Our target was a 2'-phosphotransferase from the insect group Endopterygota, possibly just one domain of it. Its binding site spanned helices, strands and loops, with lysines and arginines scattered around aromatic and other hydrophobic side chains.

The target sequence was: MYQNKGKVNDVFISKTLSWILRHGAKEKGFHITSDGYVDVNAILSYKQLGGKCTIEDIHRIVKTNNKQRFALRTNQSGNLEIKANQGHSIVGITDLALQAITCPNQVENVIHGTYYDCWDSIRTNGLRRMKRVHIHFASGLPSSRVISGMRHDVEIIIYIDIKKALEENFKFFKSPNEVILSPGNADGVIECKYFLKVCDVKNGELLDF

We started from this 70-residue helical minibinder: QETSDEVVELALEKIYNGELGDFSKSQIDELYDTIDDEHLDYMFEEGKIKNLEDFLKYVKRRYNKYYGIQ

Structure prediction before any mutation:
């Protein structure tokens, strides 16, 4: 069922949707709501997708995406709208239907997977949201059918001291697809003093920070 | 330096047009799963990816690592 990798068209459509909904909507002239929705008919008319994407493709991609990147709704006018569930860099996306995490016992882990070539920057400057509105975390390791937020080829796993971070007024949220999100501090950063531990995946060793 | 958004947009155009080099059709389906947007943000900020050519080299290395690991 979810092993449908037969069409370049579906992968291309999914990545184009993800880019539009997370990053490009305003630049490309799409109206995007404050909760991140864009009209599907506008997307179907987009030049890179015109004639290559149907409404059935949209429904299929949303239902079969193994990372559950998208959500659909029908607006008050009866029109179908689509959003990305996380990963936005678009200014003005403020209402993503997120559930606040206010107590450490609401999550087992808050972990972030990354790569060796990012570690010097993270160790020096903290974990940063960059141009996005949130930093993304997983609640478990990628060895299970875990919701998106960590790839199976990550090289480093950062464990967040969620209790300390919550006590010092950091905000964490859970998205509809079970990804954990935080805006970080005022600068969009979670500093290394909020890391519980950092593990090298290949050899199991702890990294200094 | 091109922005990460400009580079991603150009890459999507090339993949759509079948211009992504040595990748087979089935490999293209899997290629996008190897791209991590946050990883890209760090690579662009650090100057390790500056343009489309750098991005395509990065994608090839990521694909080979992701699927070339036994």

Every structure and every effect on binding described here came from computation, not experiment. Each candidate was built on, and compared with, the best design so far, which I'll call the reference.

We began with Y42E, in helix 3, which ranked lower. The tyrosine had rested against the target's Cys118, Ser121, Ile122 and Met130 and hydrogen-bonded to the Arg128 backbone. Glutamate formed a salt bridge with Arg128, but left Ile122 and Met130 as the binder shifted. The charge pair apparently could not replace the ring.

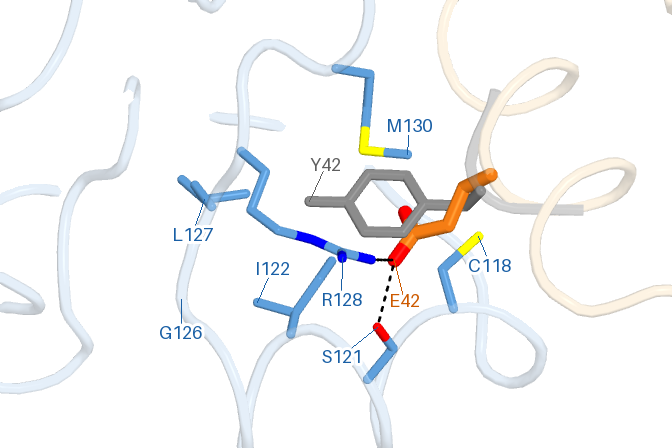
Y42E is shown near target Cys118, Ile122, Arg128 and Met130, with the old side chain gray, the new one orange and target residues blue. Each close-up shows one of several predicted models, with close polar atoms joined by dashes; the text counts only contacts that most of the models share.

E9I, in helix 1, left the ranking essentially unchanged and was not kept. Isoleucine stayed against the target's Trp19 and added Thr16, shedding both a salt bridge to Lys28 and an unfavorable approach to Glu27. Those effects may have cancelled.

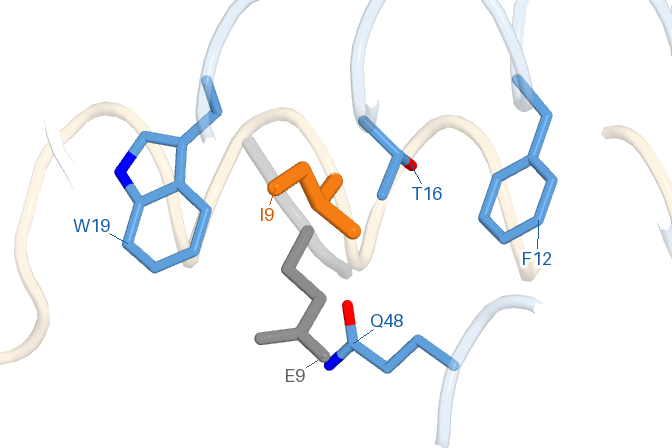
E9I is overlaid on the reference beside target Thr16 and Trp19.

Next, E9D/K25A/D36N/D41Q was predicted to bind more weakly. Binder Asp9 still paired with target Lys28, and position 25 had no lasting contact either way. But neutralizing Asp36, in the loop before helix 3, and Asp41, within that helix, removed salt bridges to the target's Arg151 and Arg132, and the binder moved. The lost charges were plausible causes, though neither was tested alone.

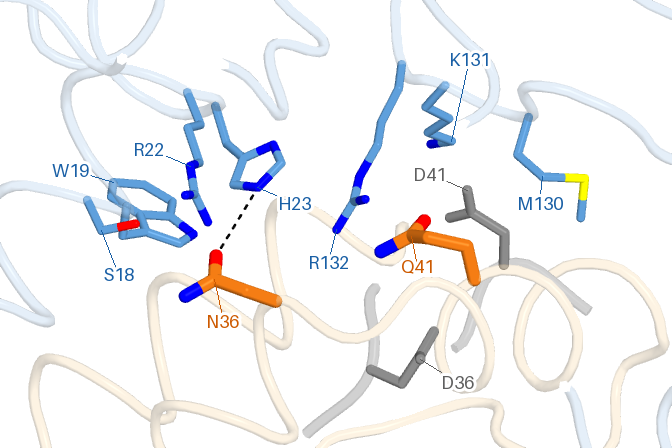
D36N and D41Q are overlaid on the reference near target Arg22, His23, Met130 and Arg132.

Y16K, in helix 1, gave a predicted gain and became the reference. Tyrosine had lain against the target's Phe12 and Lys52, whereas lysine met Gln48. The binder also resettled, pairing its Glu30 with target Arg151 and its Asp36 with target Arg22, and bringing its Tyr32 onto Phe12. The benefit may have come from that rearrangement more than from the lysine's own contact.

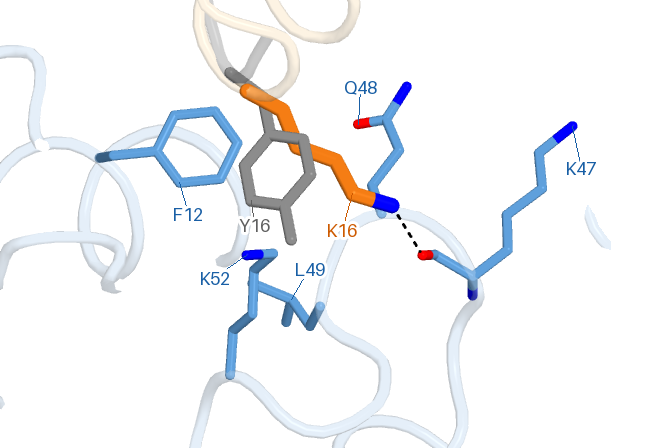
Y16K appears with target Phe12, Gln48 and Lys52.

In helix 2, D29Y ranked far lower. Aspartate had had no stable partner, while tyrosine reached the target's Lys7, Val8 and Val11. However, the binder shifted, and its Glu30 and Asp36 lost those recently acquired salt bridges. New packing in one place seemed to cost a better fit elsewhere.

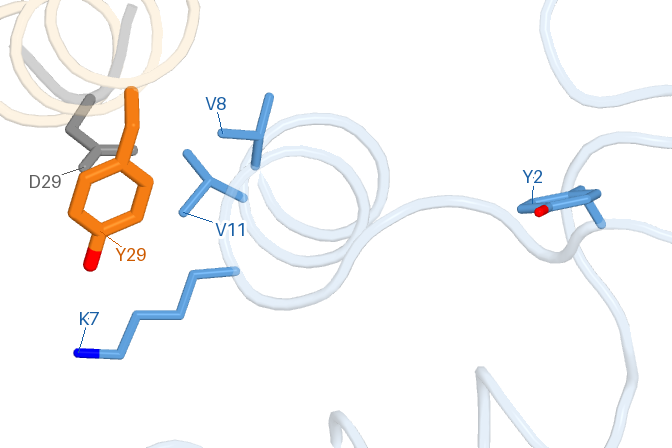
D29Y appears with target Lys7, Val8 and Val11.

Its neighbor I28V brought a large predicted loss. Neither side chain consistently touched the target. Contacts changed elsewhere, with binder Leu12 leaving target Trp19, but they did not clearly explain so large an effect.

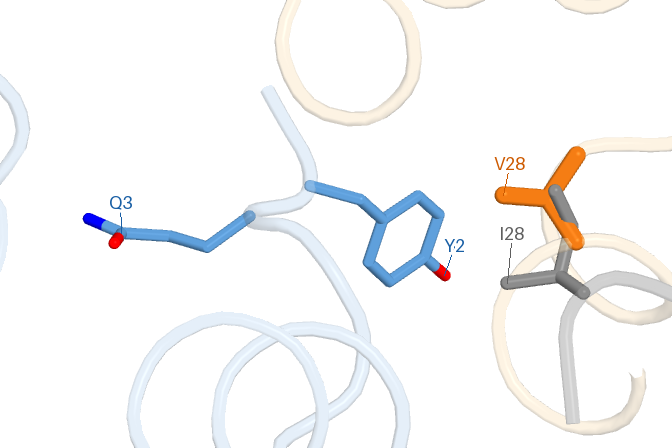
I28V is shown near target Tyr2 and Gln3.

E30F/H39Q/L40F/K65R was predicted to bind more tightly, and all four substitutions joined Y16K in the reference. In helix 2, Phe30 exchanged a salt bridge with target Arg151 for packing against Asp153. In helix 3, Gln39 preserved histidine's hydrogen bonds to the target's His112, Thr114 and Gly113 backbone, while position 40 still made no steady contact. In helix 4, Arg65 kept the bridge to target Glu155 and added Asp117, as arginine's broad charged tip allows. No single substitution could be credited.

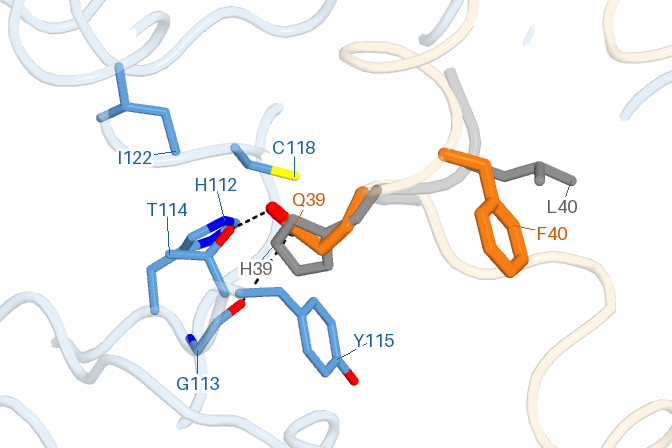
H39Q and L40F appear with target His112, Gly113, Thr114 and Tyr115.

Then came L12R/D33Y/D36N/E45I, which ranked much lower. In helix 1, Leu12 had packed against the target's Lys15 and Trp19; arginine instead paired with Glu27, close to the positive Lys28. Binder Tyr33 leaned on target Arg151, while positions 36 and 45 gave up salt bridges to target Arg22, Arg132 and Arg128. The binder moved, and lost packing and lost charge probably both contributed.

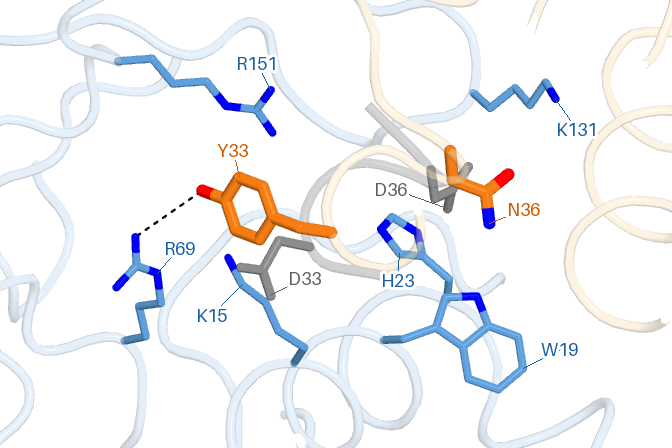
D36N and D33Y are overlaid on the reference near target Lys15, His23 and Arg151.

I35F/D41H/R61K/Y66Q was predicted to impair binding severely. Phe35, ending helix 2, found no lasting partner. Position 41 lost its bridge to target Arg132, and in helix 4, position 61 lost its bridge to target Asp117 despite staying positive. Binder Gln66 also missed target His152, which tyrosine had reached. The damage may have been cumulative.

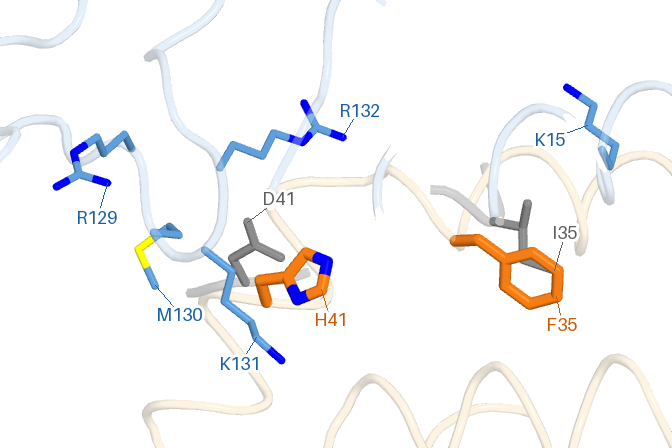
D41H and I35F appear with target Lys15, Met130, Lys131 and Arg132.

For R62A, in helix 4, the result was a predicted loss. Arginine had packed against and hydrogen-bonded to the target's Tyr115 and paired with Asp153; alanine only grazed Asp153. Those interactions seemed to outweigh any repulsion from nearby target Arg151.

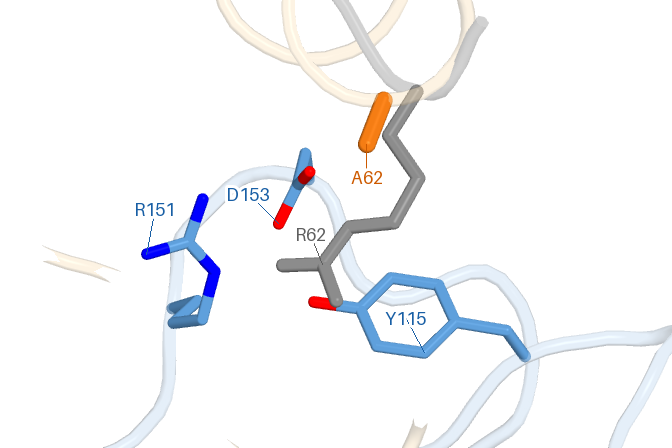
R62A is shown with target Tyr115, Arg151 and Asp153.

The candidate K16E/T34N/Q39D/Y66E ranked far lower. Binder Glu16 lacked lysine's hydrogen bond to target Gln48, position 34 remained marginal, and position 39 lost its bonds to target His112 and Gly113. At position 66, aromatic packing gave way to a negative charge beside target Asp153. Even this largely basic site apparently did not welcome acids everywhere.

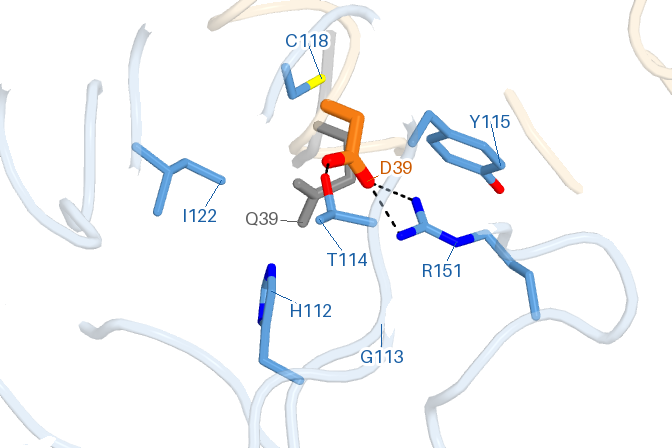
Q39D appears near target His112, Gly113, Thr114 and Tyr115.

With E9M/K16R/E38K/E46K, we saw a large predicted loss. The complex could not be modelled reliably, so the new contacts were unknown. In the reference, the three glutamates had engaged the target's Lys28, His136 and Ser121. Removing them and adding lysines to helix 3 may have set positive charge against a positive surface.

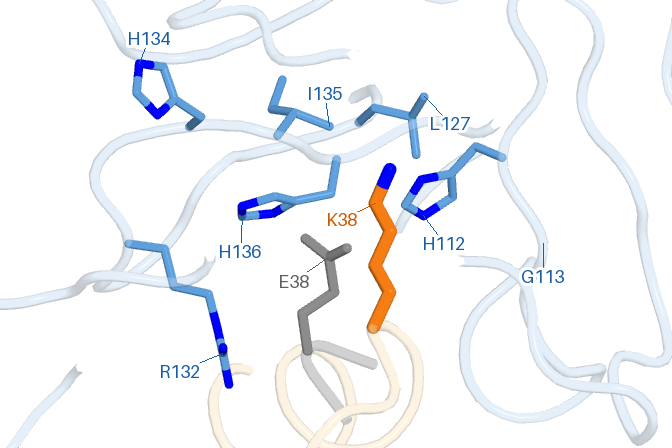
E38K, laid onto the reference pose, appears near target His112, Arg132 and His136.

E46Q, in helix 3, was predicted to bind much more weakly. Glutamate had hydrogen-bonded to target Ser121; glutamine rested against it and bonded to the Asp117 backbone instead. Farther away, helix 1 lost contacts with target Trp19 and His23. The charge may have mattered, but the local changes hardly accounted for the drop.

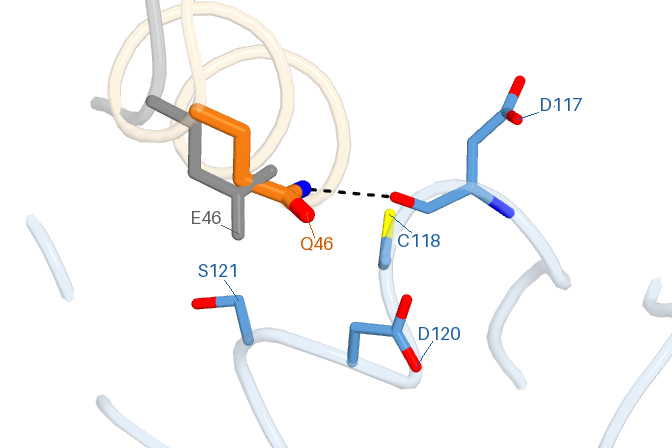
E46Q is shown with target Asp117 and Ser121.

In the loop before helix 3, D37K ranked much lower. Aspartate had hydrogen-bonded to the target's Tyr115 and formed a salt bridge with Arg151. Lysine lost both and stayed beside that arginine, presumably turning attraction into repulsion.

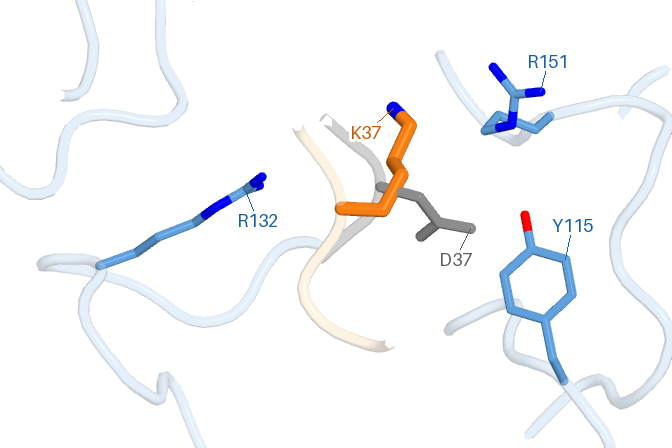
D37K appears with target Tyr115, Arg132 and Arg151.

On its own, Q39D was predicted to impair binding. Aspartate retained hydrogen bonds to the target's His112 and Thr114, but lost the Gly113 backbone bond and the packing against Thr114 and Tyr115. Being shorter, and lacking a side-chain donor, it probably fitted this strand less well.

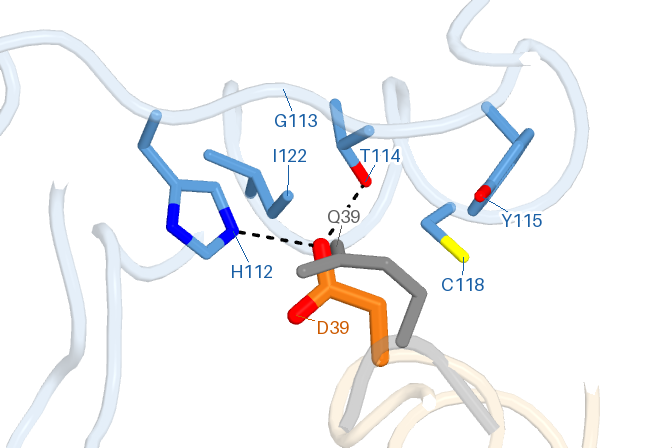
Q39D is shown beside target His112, Gly113, Thr114 and Tyr115.

K16F/Y32L/D33E/Q39D ranked about level with the reference, which stayed in place. Binder Phe16 spread across the target's Val8, Phe12, Gln48 and Lys52. Binder Leu32 kept tyrosine's partners and added target Tyr2, and position 33 added a backbone bond to target Lys15. Meanwhile, position 39 again lost target Gly113, and binder Asp37 let go of target Tyr115 and Arg151. Since Q39D alone had ranked lower, the other substitutions together seemed to compensate, perhaps through hydrophobic packing.

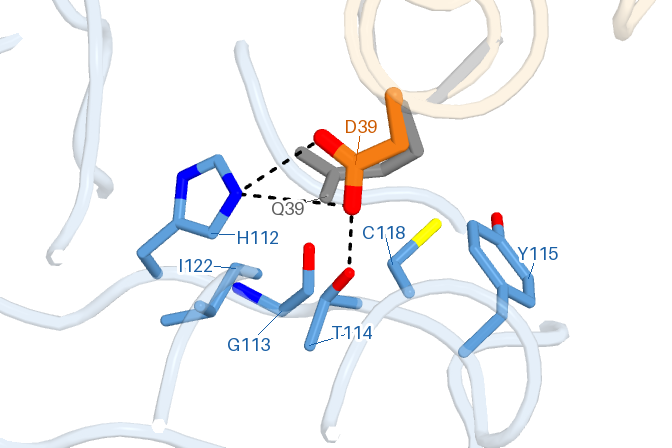
Q39D appears among target His112, Thr114, Tyr115 and Cys118.

K16M/Q39L/Y42M/R61D produced a large predicted loss. Positions 16 and 39 kept some packing but surrendered their hydrogen bonds. Binder Met42 touched only target Ile122, and position 61 no longer paired with target Asp117. Hydrophobic side chains seemed poor replacements for these specific interactions, although their effects could not be separated.

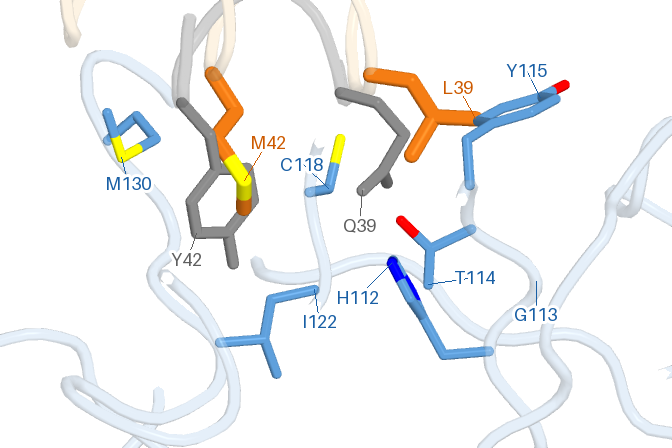
Q39L and Y42M are shown with target Thr114, Tyr115, Ile122 and Met130.

So the best design was Y16K/E30F/H39Q/L40F/K65R, which ranked far higher than the start and had a confidently predicted interface.

Its sequence was: QETSDEVVELALEKIKNGELGDFSKSQIDFLYDTIDDEQFDYMFEEGKIKNLEDFLKYVKRRYNRYYGIQ

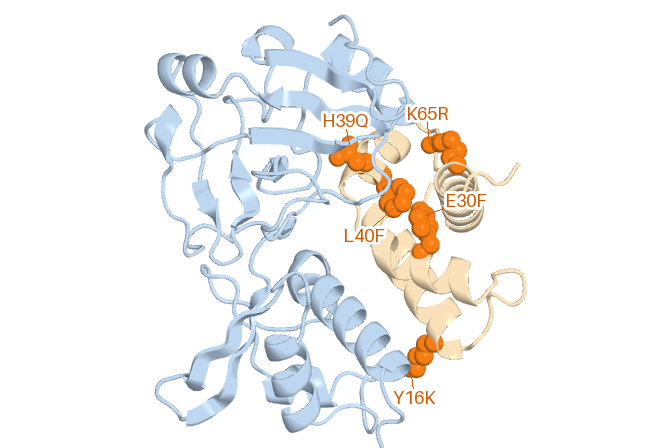
The final complex is shown with the target pale blue, the binder pale orange and the substituted side chains as orange spheres.

What, then, did this target want? The predictions favored acids facing its basic residues: most directly binder Asp37 against target Arg151 and, on evidence from combined substitutions, binder Asp36, Asp41 and Glu45 against target Arg22, Arg132 and Arg128. In helix 3, they favored a hydrogen-bonding side chain with glutamine's reach at 39, an aromatic tyrosine at 42 and glutamate at 46. In helix 4 the charge preference reversed, with binder Arg61, Arg62 and Arg65 meeting target Asp117, Asp153 and Glu155. Around the target's Phe12 and Trp19, the best design packed with its Leu12 and Tyr32; lysine outranked tyrosine at 16, and position 9 tolerated isoleucine.

The predictions argued against positive charge in the binder's acidic loop, acids beside the target's aspartates, and trimming the side chains at 39, 42 or 62. They also advised caution at 28 and 29, where residues with no steady target contact still proved costly to change.